Interviewer: The target is a four helix bundle protein from Cyclobacteriaceae, with the sequence: MAKYERFEDLPVWRHAIKIGVRIYQLAESERLAKDYCAKDQLIGSAISISNNIAEGFKYNQNRQFIRFLEIAKGSAGELRSQLFCYSK

The starting minibinder is: MSEEQKKRLDEVRRRVVETSEKQDEIFEKLIKNGYKEEDLEKLKKAVKLFQNLIKEAIDVYKQ

Structure prediction before any mutation:
Amino acid sequence: MAKYERFEDLPVWRHAIKIGVRIYQLAESERLAKDYCAKDQLIGSAISISNNIAEGFKYNQNRQFIRFLEIAKGSAGELRSQLFCYSK
Amino acid sequence: MSEEQKKRLDEVRRRVVETSEKQDEIFEKLIKNGYKEEDLEKLKKAVKLFQNLIKEAIDVYKQ
């Protein structure tokens, strides 16, 4: 925690943001353009990852950061499950 | 945080950066050339790897 002053500087947060951008780009593809529910679910799960990392960091306490990282990990799992649905 | 924990956390951070750089190439291809099934598989693997990296960070913070 002390190494980084802002959540924007965390590598895990930065990577979560990049995942989110990639999910937005997929959601705008011709394959998903007509399925508004699928788009919202993918985007929501991706945004939840970065939001929970940022939220946990703001408490400046390891115990709280762990709690929010667990939530972010769960959101990544949800995103994986949703991606499997659209690959089949 | 112990010196061991600092080293483990730095390793996780390095792997996050490396993963992000490798994935940039995958997503440039998706944007330019349209969506293919193999590119979706790469995205699924990327999210799984990221989930594992989050878990490793949690483990470092827990000791």

Designer: Each effect reflects how a predicted interface is rated, so structures and outcomes alike are computed, not measured.

Interviewer: What does K44I do in the binder's second helix?

Designer: Predicted binding is improved. Isoleucine gives up lysine's hydrogen bond to target S87, keeps L83 and F84, and adds packing against R80. A nonpolar side chain probably suits this greasy patch better. This mutant becomes the template, the design that further mutations build on.

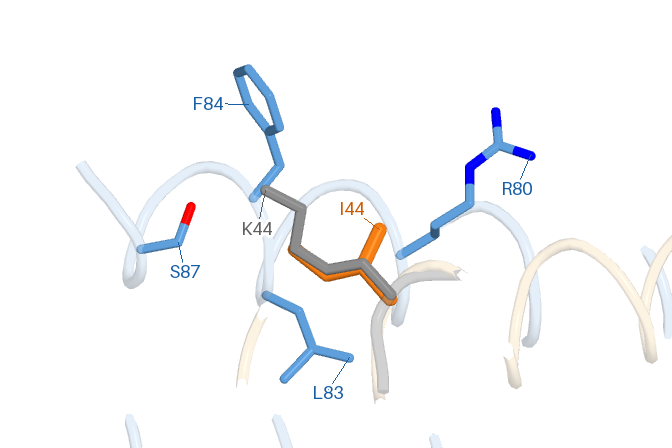
K44I beside target R80, L83, F84 and S87, with the old side chain gray, the new one orange and target residues blue. Dashes in these pictures mark polar contacts in a single prediction; the text counts only contacts that most of the models share.

Interviewer: What about K48V with I58A?

Designer: Predicted binding is sharply reduced. Position 48 still rests on target R80, but alanine at 58 reaches only target L69, where isoleucine also covers E70 and K73. That lost packing is a plausible cause, though the mutations aren't separated. The template stays.

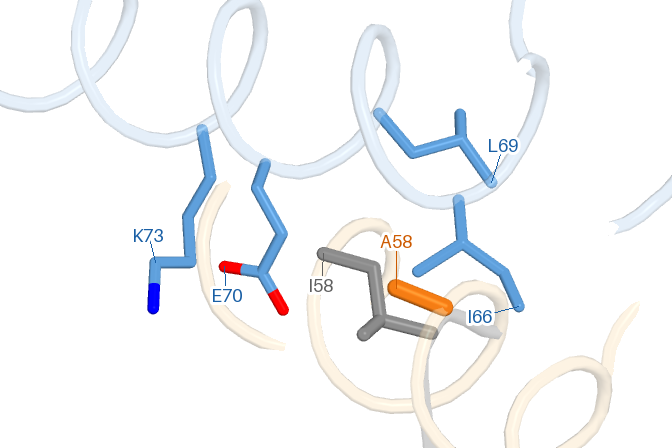
I58A near target I66, L69, E70 and K73.

Interviewer: And E37Y with A57Q?

Designer: The pair outperforms the template in silico. Tyrosine trades a salt bridge to target R31 for packing on R31, Y86 and S87, plus hydrogen bonds to the backbone of the latter two. Glutamine reaches target V12, whereas alanine only grazes L69. Either could help by covering more surface, and both carry forward.

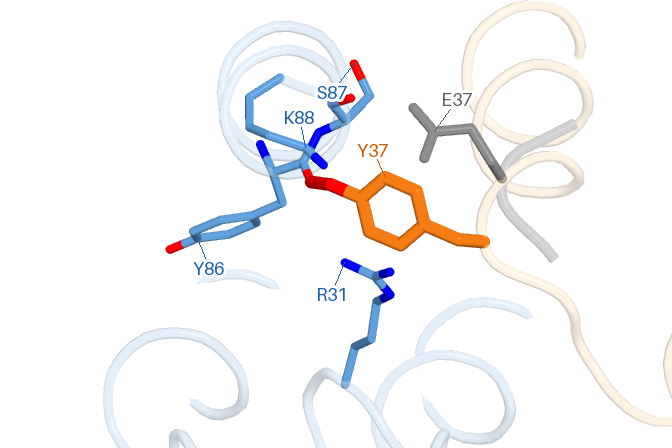
E37Y with target R31, Y86, S87 and K88.

Interviewer: How does Q23E fare in the first helix?

Designer: Predicted binding is essentially unchanged. A salt bridge to target R22 replaces hydrogen bonds to H15 and R22, while binder S20 loses contacts with target H15 and K18. The gain and losses may cancel, and Q23 stays.

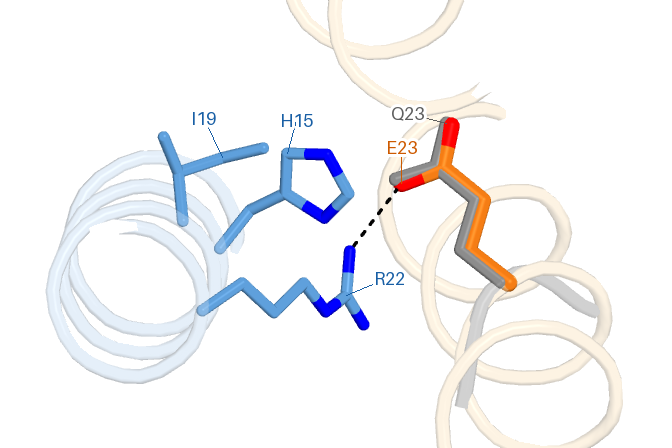
Q23E with target H15, I19 and R22.

Interviewer: Suppose T19S, L40I and Q51E come together?

Designer: The mutant matches the template in silico and isn't kept. Serine gains a hydrogen bond to target H15, while isoleucine loses target L26. Glutamate turns a hydrogen bond with target R80 into a salt bridge but lets go of K73.

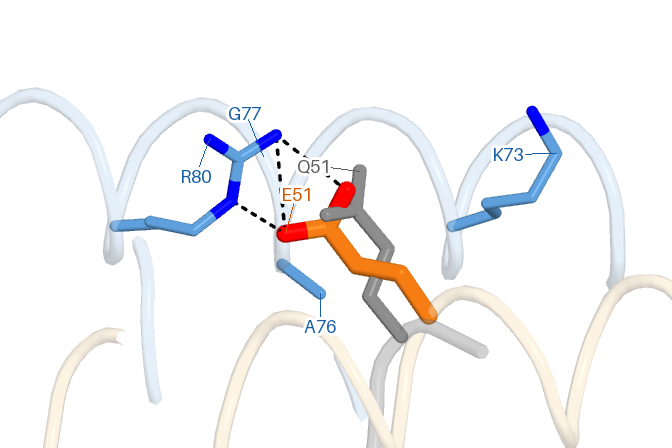
Q51E among target K73, A76, G77 and R80.

Interviewer: What happens with V16Y and V47W?

Designer: Predicted binding is reduced, so both valines stay. Tyrosine adds target V12 to its P11 contact, and tryptophan gains target I23 and L83 while leaving A76. Binder S20 and Q23 lose hydrogen bonds to target H15 and R22, so the extra bulk may disturb the fit nearby.

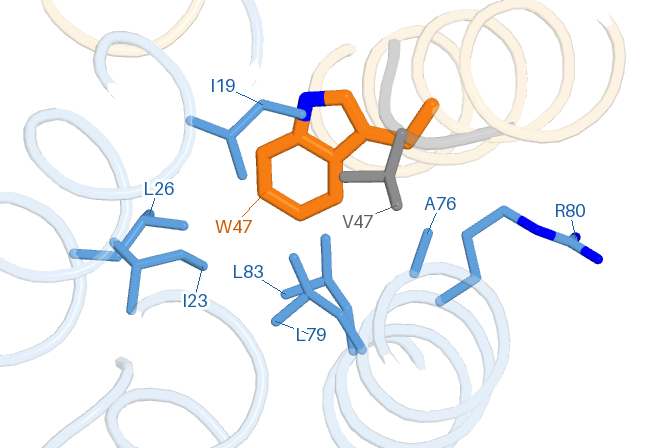
V47W among target I19, I23, A76, L79, R80 and L83.

Interviewer: And L40I alone?

Designer: Predicted binding is about the same. Isoleucine keeps target L26 and S87 and exchanges Y86 for L83, suggesting that either aliphatic shape fits. The template retains leucine.

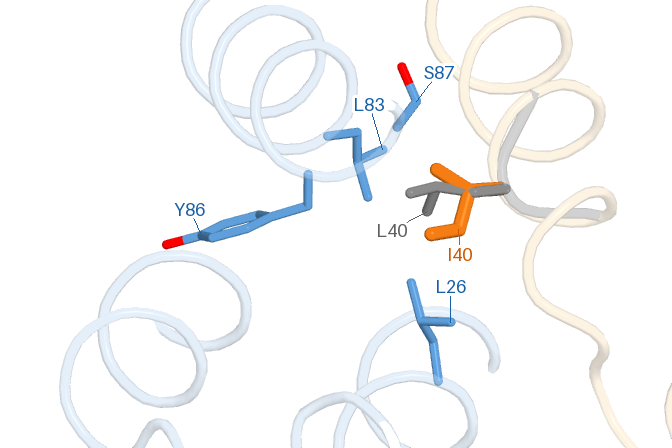
L40I with target L26, L83, Y86 and S87.

Interviewer: What does K62N do near the binder's end?

Designer: It leaves predicted binding unchanged and isn't adopted. Lysine lies against target I66 and forms a salt bridge with E70, while asparagine merely brushes I66. That charge pair therefore looks dispensable.

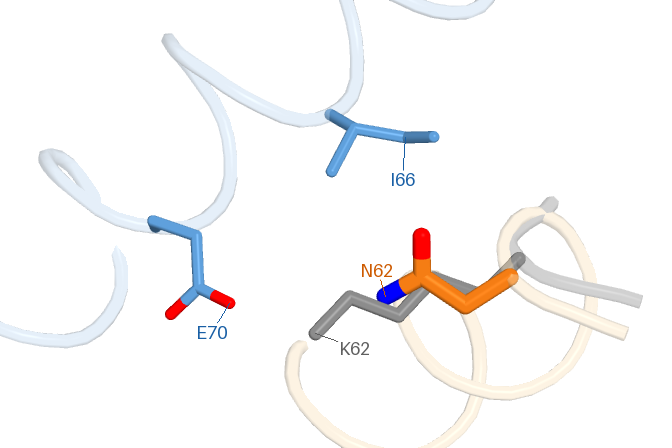
K62N beside target I66 and E70.

Interviewer: How about F27E with I54P?

Designer: This mutant badly underperforms in silico and is dropped. In the template, F27 leans on target R22, and I54 on target L69 and K73. The mutant can't be placed reliably, so its contacts are unknown. Proline may disrupt the second helix, and losing the aromatic ring could also matter.

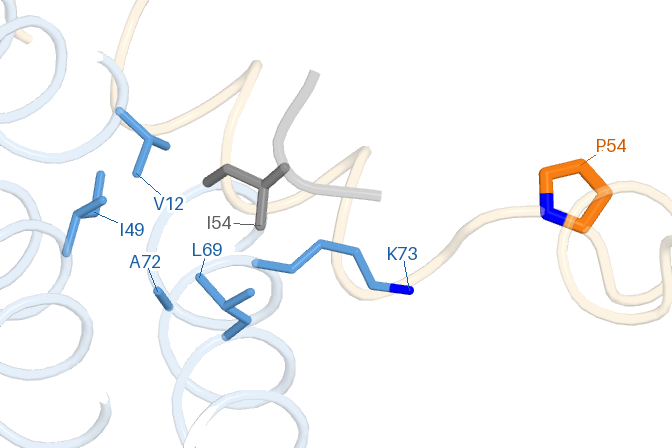
I54P laid onto the template's pose, near target V12, I49, L69, A72 and K73.

Interviewer: What comes of D10E, R13Q and Q23M?

Designer: Predicted binding holds level, and the template stands. Glutamate forms a salt bridge with target K3, and glutamine keeps target Y4 and P11 while adding a hydrogen bond to Y4. Methionine swaps hydrogen bonds for packing on target H15 and I19. Binder D24 loses its salt bridge to target K18, perhaps offsetting those gains.

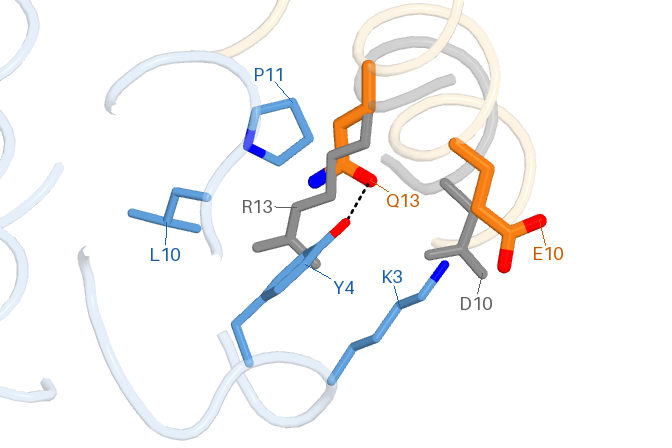
R13Q and D10E with target K3, Y4, L10 and P11.

Interviewer: And Q23D with Q57I?

Designer: They underperform in silico and are set aside. Aspartate keeps a hydrogen bond to target H15 but no longer reaches R22, which also loses its salbridge partner, binder D24. Isoleucine adds target L69 to V12, while binder Y61 loses L69. The looser hold on R22 may contribute, but neither mutation is isolated.

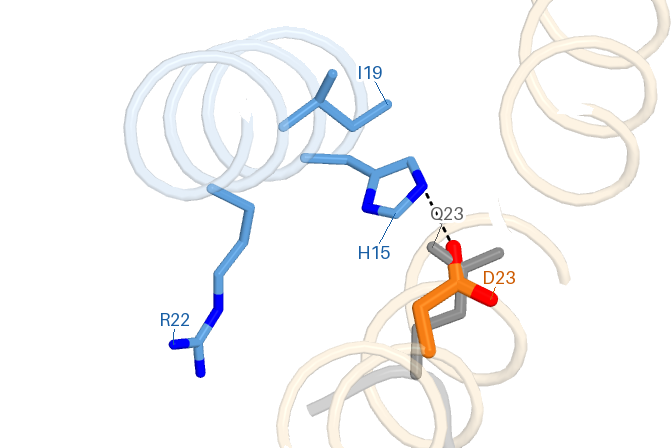
Q23D with target H15, I19 and R22.

Interviewer: What about F27D and Y37S?

Designer: Predicted binding is greatly reduced, so neither is kept. Aspartate gains a salt bridge to target R22, but serine only skims target R31, giving up tyrosine's packing and backbone hydrogen bonds at Y86 and S87. A new charge pair apparently can't make up for removing two aromatic rings.

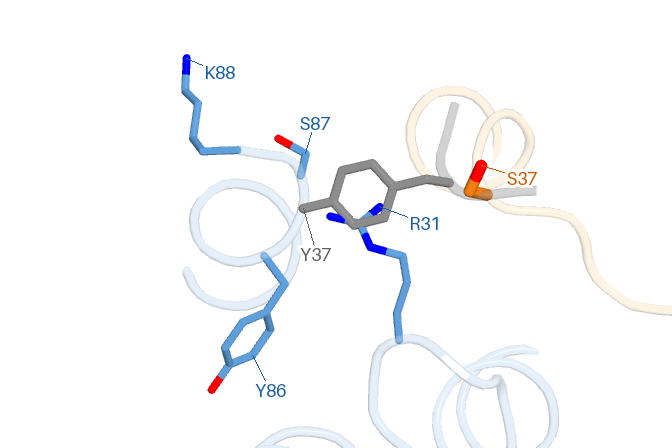
Y37S with target R31, Y86, S87 and K88.

Interviewer: How do D10E, L40I and Q51E combine?

Designer: They perform on a par with the template in silico, so it stays. Here position 10 has no stable partner, and isoleucine loses target L26. Glutamate at 51 again pairs with target R80 at the expense of K73.

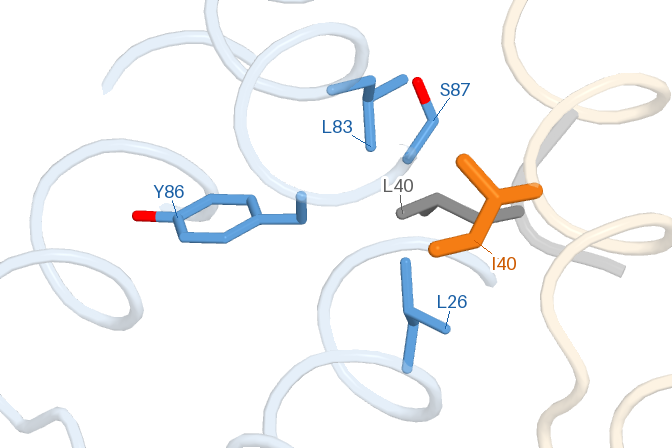
L40I beside target L26, L83, Y86 and S87.

Interviewer: And R13M, Q23M and Q51E?

Designer: Predicted binding is improved, and all three enter the template. Methionine at 13 keeps target Y4 and P11 and adds V12. Methionine at 23 replaces hydrogen bonds with packing on target H15 and I19, and glutamate forms the salt bridge to target R80. Q23M and Q51E each appear in neutral mutants, which hints at nonpolar packing at 13, but the combination may be what matters.

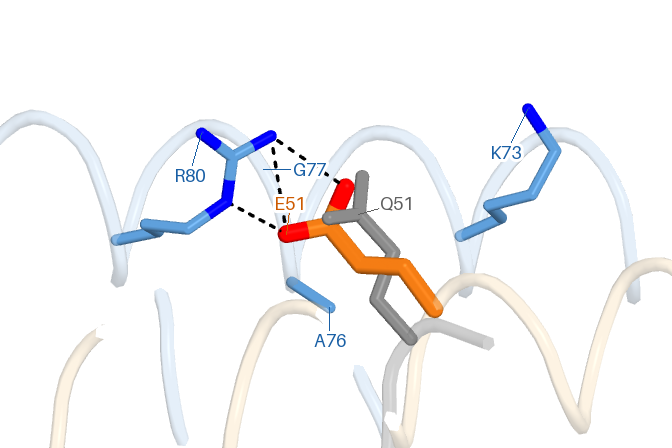
Q51E with target K73, A76, G77 and R80.

Interviewer: What do I31Y, Y37H and E51D give?

Designer: The mutant underperforms by a wide margin in silico and is discarded. Tyrosine at 31 keeps target Q25 but loses L26. Histidine still meets target S87, adding a backbone hydrogen bond, and aspartate leaves target A76 while pairing with both K73 and R80. Lost nonpolar packing may outweigh the polar gains, though the contacts don't readily explain so large a drop.

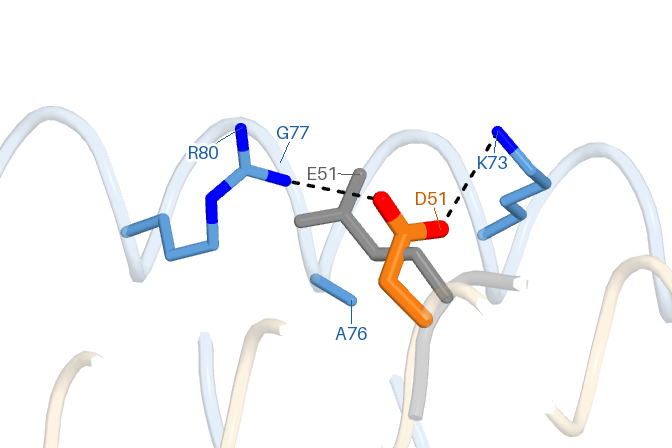
E51D with target K73, A76, G77 and R80.

Interviewer: How about F50H with Q57N?

Designer: Predicted binding is strongly reduced, and the template stays. Histidine keeps target H15 and I19 but loses V12, and the shorter asparagine hardly reaches target L69, where glutamine rests. Binder I31 also comes off target Q25 and L26. A polar ring probably suits the largely nonpolar site at 50 poorly, although Q57N may share the blame.

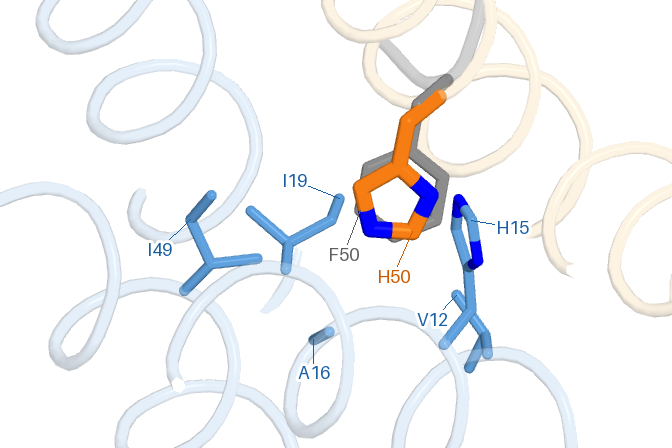
F50H among target V12, H15, A16, I19 and I49.

Interviewer: Which design is best overall?

Designer: The one carrying R13M, Q23M, E37Y, K44I, Q51E and A57Q, which far outperforms the start in silico and has a confidently predicted interface: MSEEQKKRLDEVMRRVVETSEKMDEIFEKLIKNGYKYEDLEKLIKAVKLFENLIKEQIDVYKQ

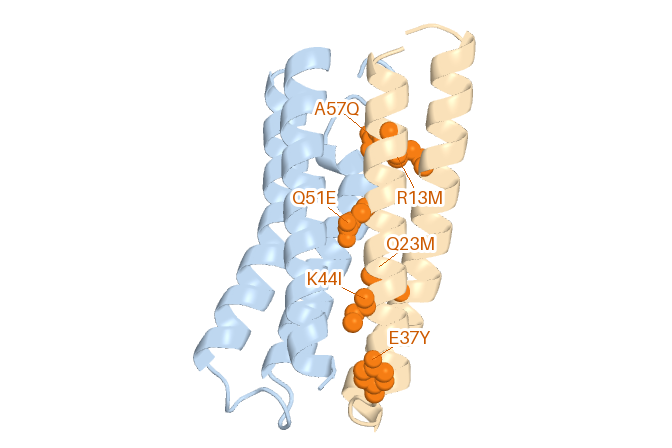
The whole final complex, with the target pale blue, the binder pale orange and side chains that differ from the start as orange spheres.

Interviewer: So what does this target want from a binder?

Designer: The predictions favor well-fitted nonpolar packing along both binder helices. The clearest case is isoleucine at 44, against target L83 and F84. Evidence from combined mutations supports methionine at 13 on target Y4, P11 and V12, methionine at 23 and phenylalanine at 50 on target H15 and I19, and aromatic rings at 27 and 37, by target R22 and S87 respectively. It also supports isoleucine at 31 by target L26, and isoleucines at 54 and 58 with glutamine at 57 around target L69.

Glutamate at 51 suits target R80, but extra salt bridges don't reliably improve predicted binding. Binder positions 40 and 62 tolerate the substitutions tried. The predictions argue against proline within the second helix, bulky rings at 16 and 47 together, and trading large packing residues for small or polar ones.